The starting design was a 91-residue minibinder that set a helix and two strands against the receiver domain of a response regulator from Bacteroidota. All structures and binding effects described here were computed rather than measured, and may be mistaken.

Target sequence: MTKVLYIGRHPEILETVLRLINGKEDWFALGAESDEEAISLFQKHDFDIVLLGCGLSEECENQLTSTFKNLKPEIAVVLHYGGGSGLLTNELLSALT

Starting design: SLTVERTYQFLDKRKGTILTVFLRLTGPRLDKKGHLVGRITVRMTDEQGRVLDENVGVPFIILRPKNPAKEIRAQMKEAATDFAELWLAMQ

This is the structural model for those sequences.
């Protein structure tokens, strides 16, 4: 089971990302639209990878990455996910290897 | 080196038109850990052949495949579906 936290500001894109990941065997995803919600979920669950989606400022990306790395140093963080033409599974697997 | 090419079509329900997704996997090989690794290019066009979106030479990985040829086909179809679905969601 690969556990994914997706963070993005756009509800339609977030819904699509979650549907695509959760439709895959051995994958599980939760999503957050706000930084507060994302940090709360990260503390409740043991995620393997964090996807930072479109609509996050560079400052926000840096702050979230630092927060998650402090909580779990081995966490994989993928930046700019879906920022035009993401390949969902391909990018996730690349980040884990 | 080996090249694997596949093409898939998807309906853009909002416009009533067909999206065509072309994929090219280059250099698929097994690494020391038994993973299939290579590079994949994905290009999507409208009915006039105009490029709507493209991702070039992205890492492609299948973890320790038991049937590489079958799993390459399945993963390429999944990548095409994801590419089209994400692009449509961003419109």
């Amino acid at each position: 089971m690969t556990k994914v936290l997706y963070i993005g500001r756009h509800p339609e894109i977030l819904e699509t990302v979650l549907r695509l990941i959760n439709g895959k065997e051995d994958w599980f995803a939760l999503g957050a639209e706000s930084d507060e919600e994302a940090i709360s979920l990260f503390q409740k669950h043991d995620f393997d990878i964090v996807l930072l989606g479109c609509g996050l400022s560079e400052e926000c990306e840096n702050q979230l990455t630092s927060t998650f790395k402090n909580l779990k140093p081995e966490i994989a963080v993928v930046l700019h996910y879906g920022g035009g033409s993401g390949l969902l599974t391909n990018e996730l697997l690349s980040a884990l290897t | 080196s080996l090249t694997v090419e596949r093409t898939y079509q998807f309906l853009d329900k909002r416009k009533g038109t067909i999206l065509t997704v072309f994929l090219r996997l280059t250099g698929p090989r097994l690494d020391k850990k038994g993973h299939l690794v290579g590079r994949i290019t994905v290009r999507m066009t409208d009915e006039q052949g105009r490029v709507l979106d493209e991702n070039v030479g992205v890492p492609f990985i299948i973890l320790r495949p038991k049937n590489p040829a079958k799993e390459i086909r399945a993963q390429m179809k999944e990548a095409a579906t994801d590419f089209a679905e994400l692009w449509l969601a961003m419109q």

On the binder's helix, Leu86, Ala89 and Met90 covered a largely hydrophobic target patch formed by Ile13, Thr16, Val17 and Leu20, while Glu78, Asp82 and Glu85 formed salt bridges with target Lys24 or Arg19. The binder's strands followed the target's loop around Ser85 and Leu87 toward the helix bearing Leu93 and Ser94. This design served as the first reference, the best variant so far against which each step was compared.

## Step 1: I61V/D82E

Binder Ile61, on a strand, touched target Ser94, while Asp82 paired with target Lys24 and rested on Leu88. The variant ranked better and became the reference. Val61 contacted target Leu93, Ser94 and Thr97. Glu82 kept the salt bridge, reached target Leu20 and hydrogen-bonded to Thr89. Its extra methylene may have helped, although neither substitution was tested alone.

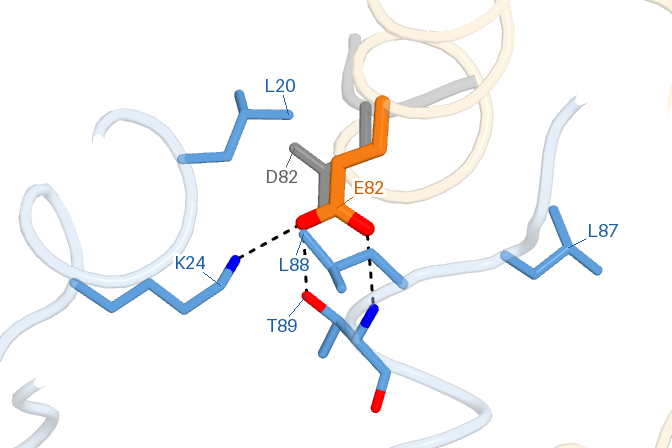
D82E, with the old side chain gray, the new one orange, and target residues including Leu20, Lys24 and Thr89 blue. Each close-up shows one of several predicted models, with close polar atoms joined by dashes; the text follows the consensus of the predictions, so the two can differ.

## Step 2: F83L/M90S

In the binder's helix, Phe83 lay against target Ser85 and Leu87, and Met90 against target Ile13 and Gly84. Predicted affinity was higher, and both substitutions were carried forward. Leu83 only grazed target Gly86, and Ser90 retained target Ile13. Both touched less, so the benefit may have arisen elsewhere, perhaps from a new backbone hydrogen bond between binder Val61 and target Asn90.

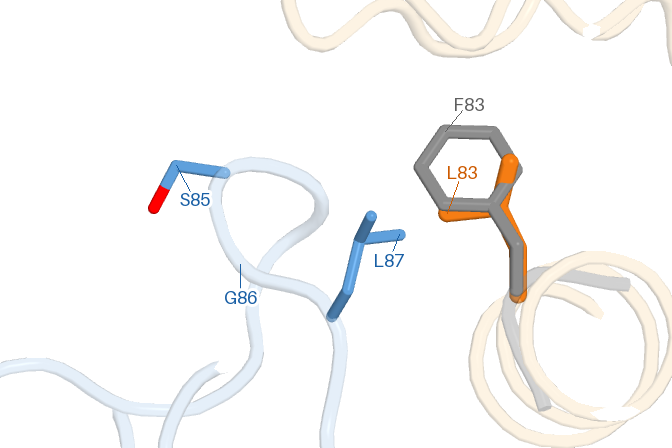
F83L beside target Ser85, Gly86 and Leu87.

## Step 3: E78L/S90R

Binder Glu78 paired with target Lys24 and leaned on Thr89, while binder Ser90 met target Ile13. The variant ranked about the same, leaving the reference in place. Leu78 and Arg90 preserved the packing on target Thr89 and Ile13, suggesting that the salt bridge from position 78 was dispensable.

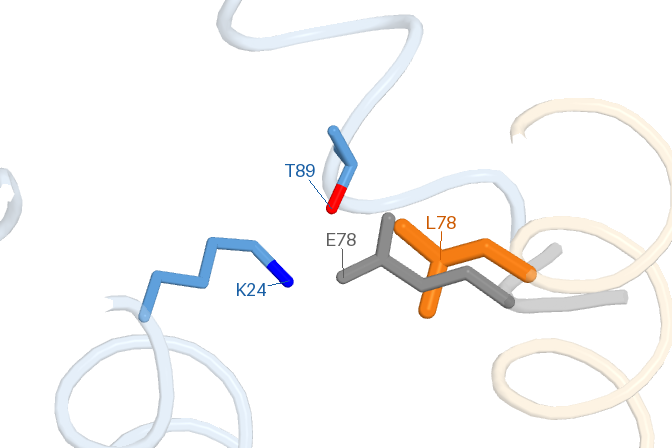
E78L with target Lys24 and Thr89.

## Step 4: I40L/E54I/E82D

On the binder's strands, Ile40 brushed target Leu87 and Glu54 had no lasting contact. Binder Glu82 engaged target Leu20, Lys24 and Thr89. This was a far poorer predicted binder and was discarded. Leu40 and Ile54 added little contact, while Asp82 kept its polar partners but exchanged target Leu20 for Leu88. Binder Val61 also lost its backbone bond. The shorter acid may have fitted less well, consistent with step 1.

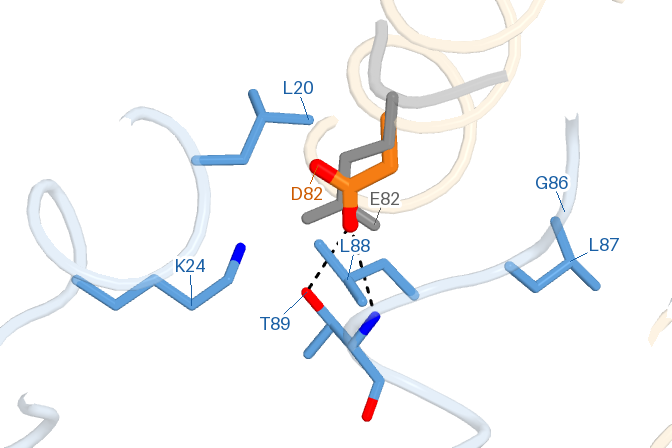
E82D among target Leu20, Lys24, Leu88 and Thr89.

## Step 5: E54V/L86M

Binder Glu54 had no stable partner, whereas Leu86 nestled against target Thr16, Leu20 and Tyr81. The pair was expected to reduce affinity and was dropped. Val54 remained unengaged, and Met86 traded target Tyr81 for Val17 and Gly86. Flexible methionine may have suited the patch less well, though a cost at position 54 was also possible.

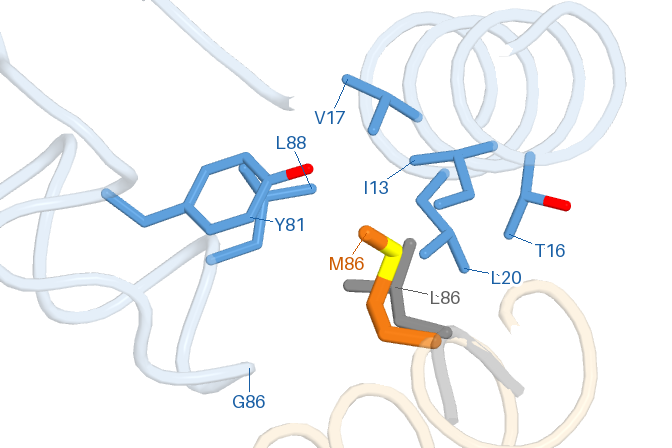
L86M facing target Thr16, Val17, Leu20 and Tyr81.

## Step 6: H35R/F60N

The binder's strand residues His35 and Phe60 lightly touched target Thr97 and Asn90, respectively. The variant was far less likely to bind, by the model, and the reference stood. Those faint contacts persisted, but binder Pro59 and Val61 lost their backbone bonds to target Asn90. Removing the aromatic ring may have unsettled their strand.

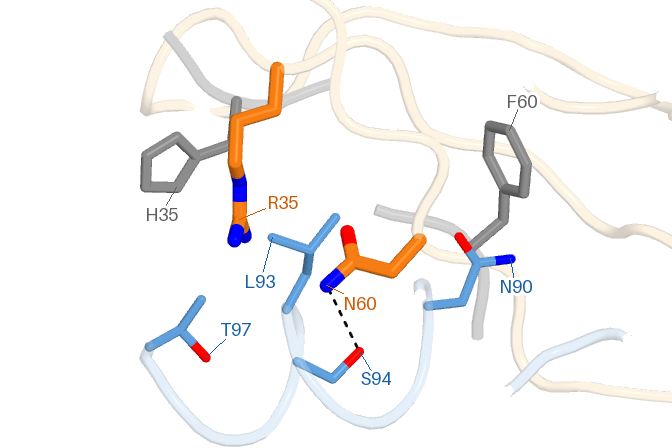
F60N and H35R near target Asn90 and Thr97.

## Step 7: R14K/Q75R

Arg14, in a binder loop, formed a salt bridge with target Glu12, and Gln75, in the binder's helix, skimmed target Asn90 and Leu93. Predicted affinity was essentially unchanged, and neither substitution was kept. Lys14 lost the bridge, while Arg75 settled against target Thr89 and Leu93. The effects may have been small or have cancelled.

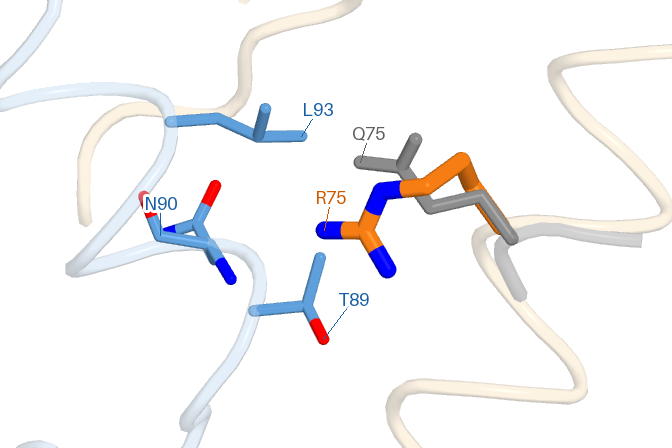
Q75R alongside target Thr89, Asn90 and Leu93.

## Step 8: N55T/L86H

Asn55, on a binder strand, grazed the target loop from Ser85 to Leu87, and binder Leu86 contacted target Thr16, Leu20 and Tyr81. The variant ranked far worse and was set aside. It could not be placed reliably on the target, so its contacts were unknown. Burying polar histidine in a hydrophobic patch was a plausible cost.

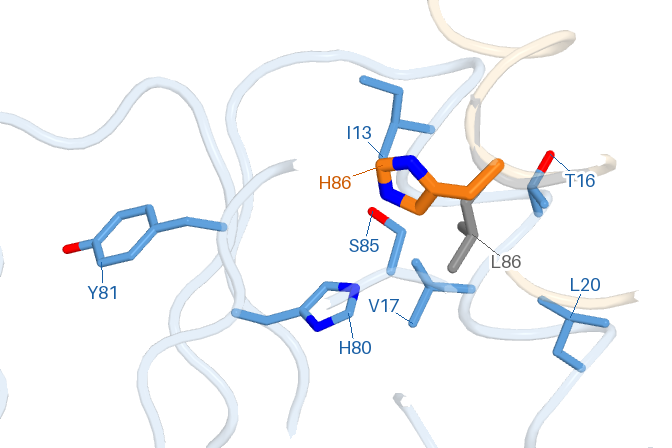
L86H with target Thr16, Val17, Leu20 and Tyr81.

## Step 9: L86D/A89S

Binder Leu86 occupied that same patch, and Ala89, one helical turn along, touched target Ile13 and Thr16. Predicted affinity was far lower, so the reference was retained. No dependable bound arrangement emerged. Both substitutions added polarity, and stripping water from a charged aspartate was probably especially costly.

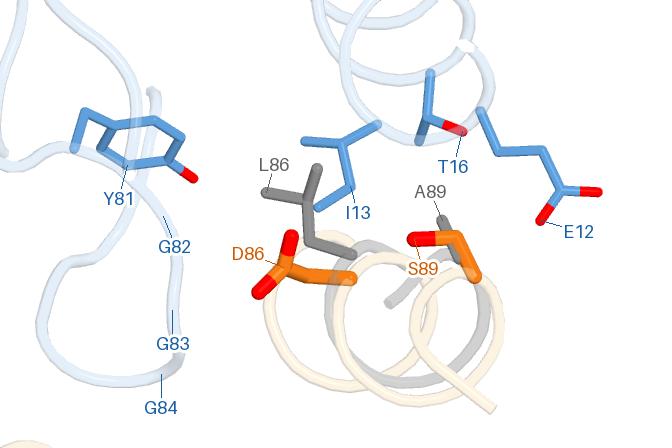
L86D and A89S laid onto the earlier design's pose, near target Ile13, Thr16 and Tyr81.

## Step 10: E78R/L86Q/A89L

Along the binder's helix, Glu78 met target Lys24 and Thr89, while Leu86 and Ala89 covered the patch around target Thr16. The combination gave a far poorer predicted binder and was not kept. Its placement was uncertain, leaving only possible explanations: repulsion between Arg78 and target Lys24, the polarity of Gln86, or the bulk of Leu89.

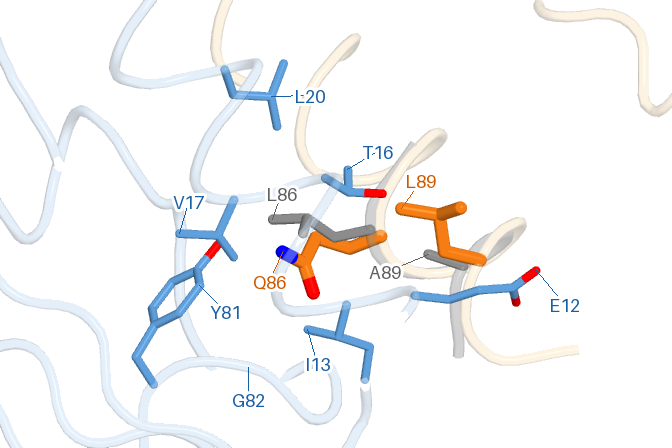
L86Q and A89L superimposed on the earlier design's pose, with target Ile13, Thr16 and Leu20.

## Step 11: E54A/E78D

Binder Glu54 lacked a steady contact, and Glu78 engaged target Lys24 and Thr89. The variant ranked worse and was dropped. Ala54 gained no partner, while Asp78 kept the salt bridge but lost target Thr89. Together with step 3, this suggested that packing mattered more than charge here. However, every variant replacing Glu54 ranked below its reference, so that change could have contributed.

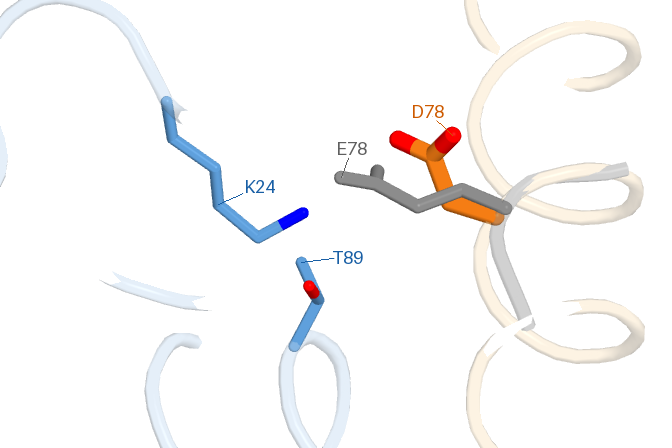
E78D next to target Lys24 and Thr89.

## Step 12: V58G/A79T/L83F

All three binder residues made only glancing contacts: Val58, on a strand, with target Leu87 and Asn90, and the helical Ala79 and Leu83 with target Leu87 and Gly86, respectively. The substitutions were expected to enhance affinity, and this variant became the reference. Binder Thr79 and Gln75 gained hydrogen bonds to target Asn90, and the restored Phe83 lay against target Ser85. The added bonds may explain the gain, but no substitution was isolated.

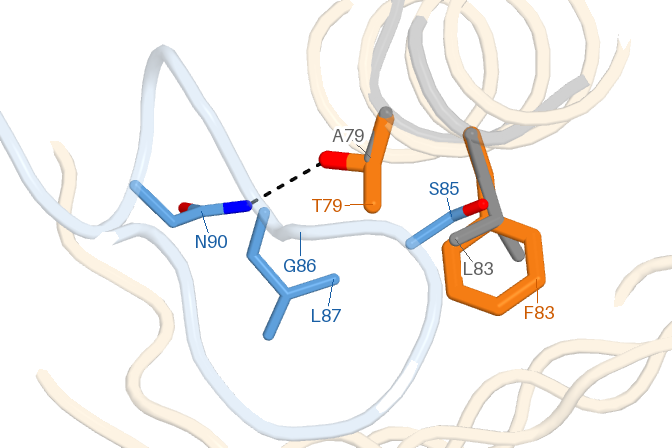
L83F and A79T beside target Ser85, Leu87 and Asn90.

## Step 13: G58W/A89L/Q91K

Binder Gly58 brushed target Leu87, Ala89 fitted against target Glu12, Ile13 and Thr16, and the terminal Gln91 grazed target Glu12. By the model, the variant was far less likely to bind, and it was discarded. Trp58 spread over target Leu87, Asn90 and Glu91, but Leu89 lost target Ile13 and Lys91 had no steady partner. Binder Arg14's salt bridge and Val61's backbone bond also disappeared, suggesting that the added bulk displaced the binder.

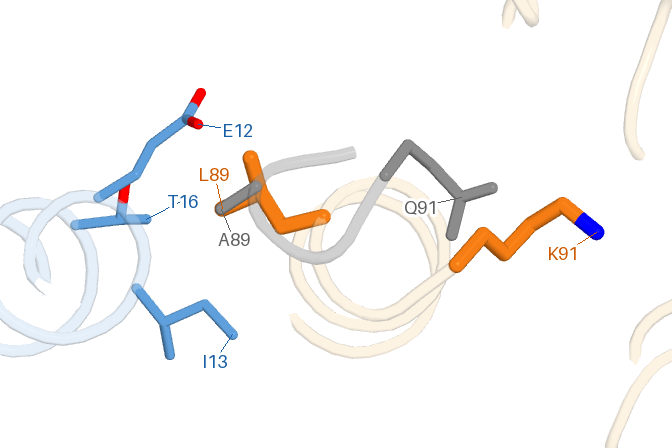
A89L and Q91K near target Glu12, Ile13 and Thr16.

## Step 14: Q75Y/E82Y

In the binder's helix, Gln75 hydrogen-bonded to target Asn90, and Glu82 engaged target Leu20, Lys24, Leu88 and Thr89. The variant ranked far worse, and the reference held. Both tyrosines packed and formed hydrogen bonds, Tyr75 around target Asn90 and Tyr82 around target Leu20. Yet position 82 lost its salt bridge and binder Val61 its backbone bond, which probably outweighed the new contacts.

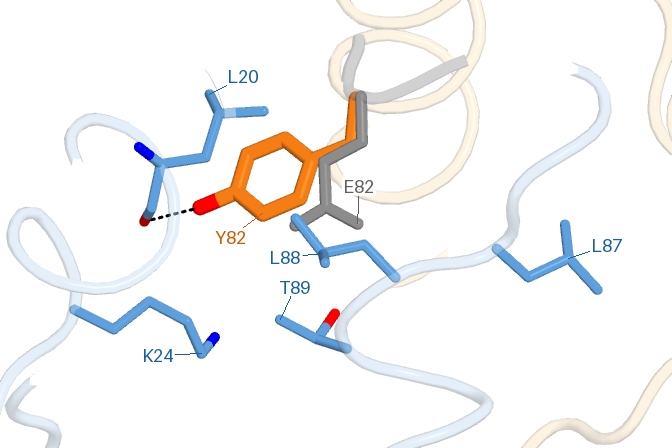
E82Y among target Leu20, Lys24, Leu88 and Thr89.

## Step 15: F83R/E85Y

On the same helix, Phe83 rested on target Ser85 and Glu85 paired with target Arg19. Predicted affinity was far lower, and both substitutions were rejected. The complex was too uncertain for contacts to be assigned. Removing an acid and adding a base may have spoiled the helix's charge match with target Arg19 and Lys24.

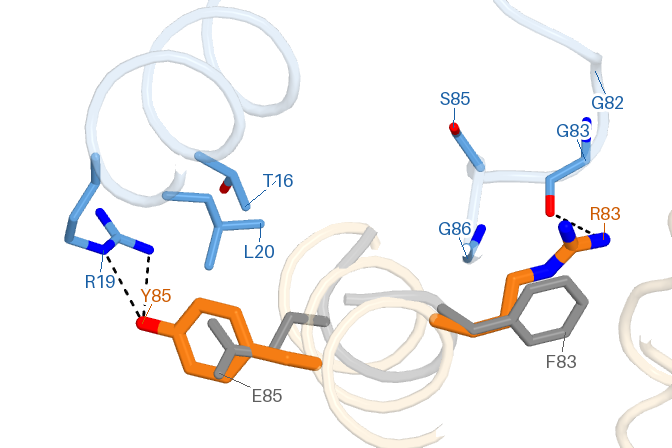
F83R and E85Y with target Arg19, Leu20 and Ser85.

## Step 16: F60N/V61W

On the binder's strand, Phe60 skimmed target Asn90, while Val61 bonded to it through the backbone and touched target Leu93 and Ser94. The result was a poorer predicted binder and was not adopted. Asn60 remained marginal, and Trp61 added target Thr97 but lost the backbone bond. As in step 6, which shared F60N, altered strand geometry was a possible cause.

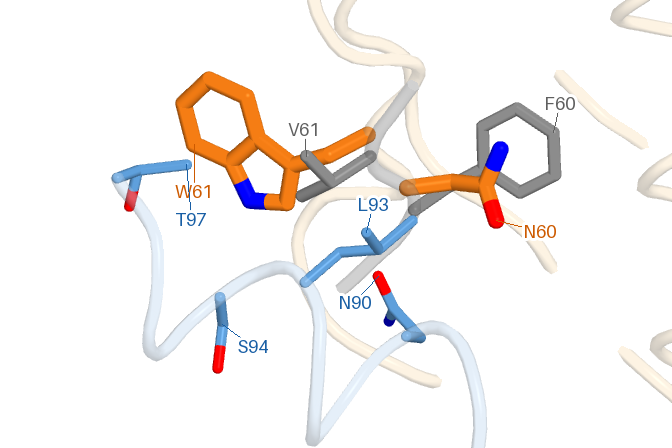
V61W and F60N along target Asn90, Leu93, Ser94 and Thr97.

## The resulting interface

The best design came from step 12. It carried V58G/I61V/A79T/D82E/M90S relative to the start and ranked far better than it, with a confidently predicted interface.

Final design: SLTVERTYQFLDKRKGTILTVFLRLTGPRLDKKGHLVGRITVRMTDEQGRVLDENVGGPFVILRPKNPAKEIRAQMKETATEFAELWLASQ

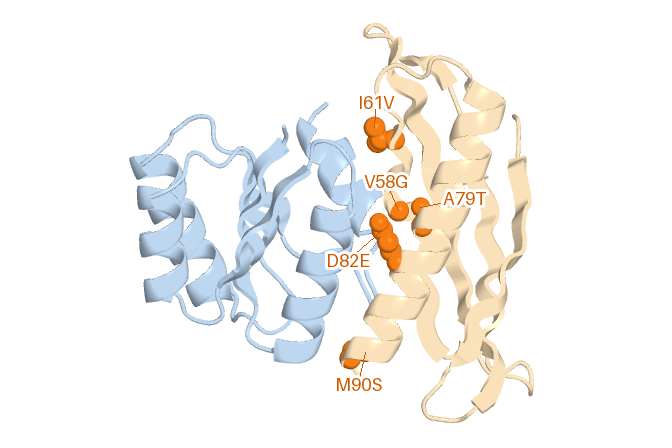
The final complex, with the target pale blue, the binder pale orange and side chains differing from the start as orange spheres.

The predictions favored a binder helix offering leucine at 86 and a small alanine at 89 to the target's hydrophobic patch. Beside these, they favored glutamate at 82 for target Leu20, Lys24 and Thr89, an acid at 85 for target Arg19, and enough reach at 78 to pack against target Thr89. Target Asn90 was best served by the polar binder residues Gln75 and Thr79 and by the backbone of a compact Val61, with Phe60 retained next to it. Every variant that lost this backbone bond ranked worse.

Because substitutions always came in groups, these preferences remained inferences. The predictions disfavored variants with polar residues at binder position 86, bulky ones at 58, 61 or 89, or no acid at 82 or 85, and extra contacts from large aromatic side chains did not make up for the hydrogen bonds and salt bridges lost.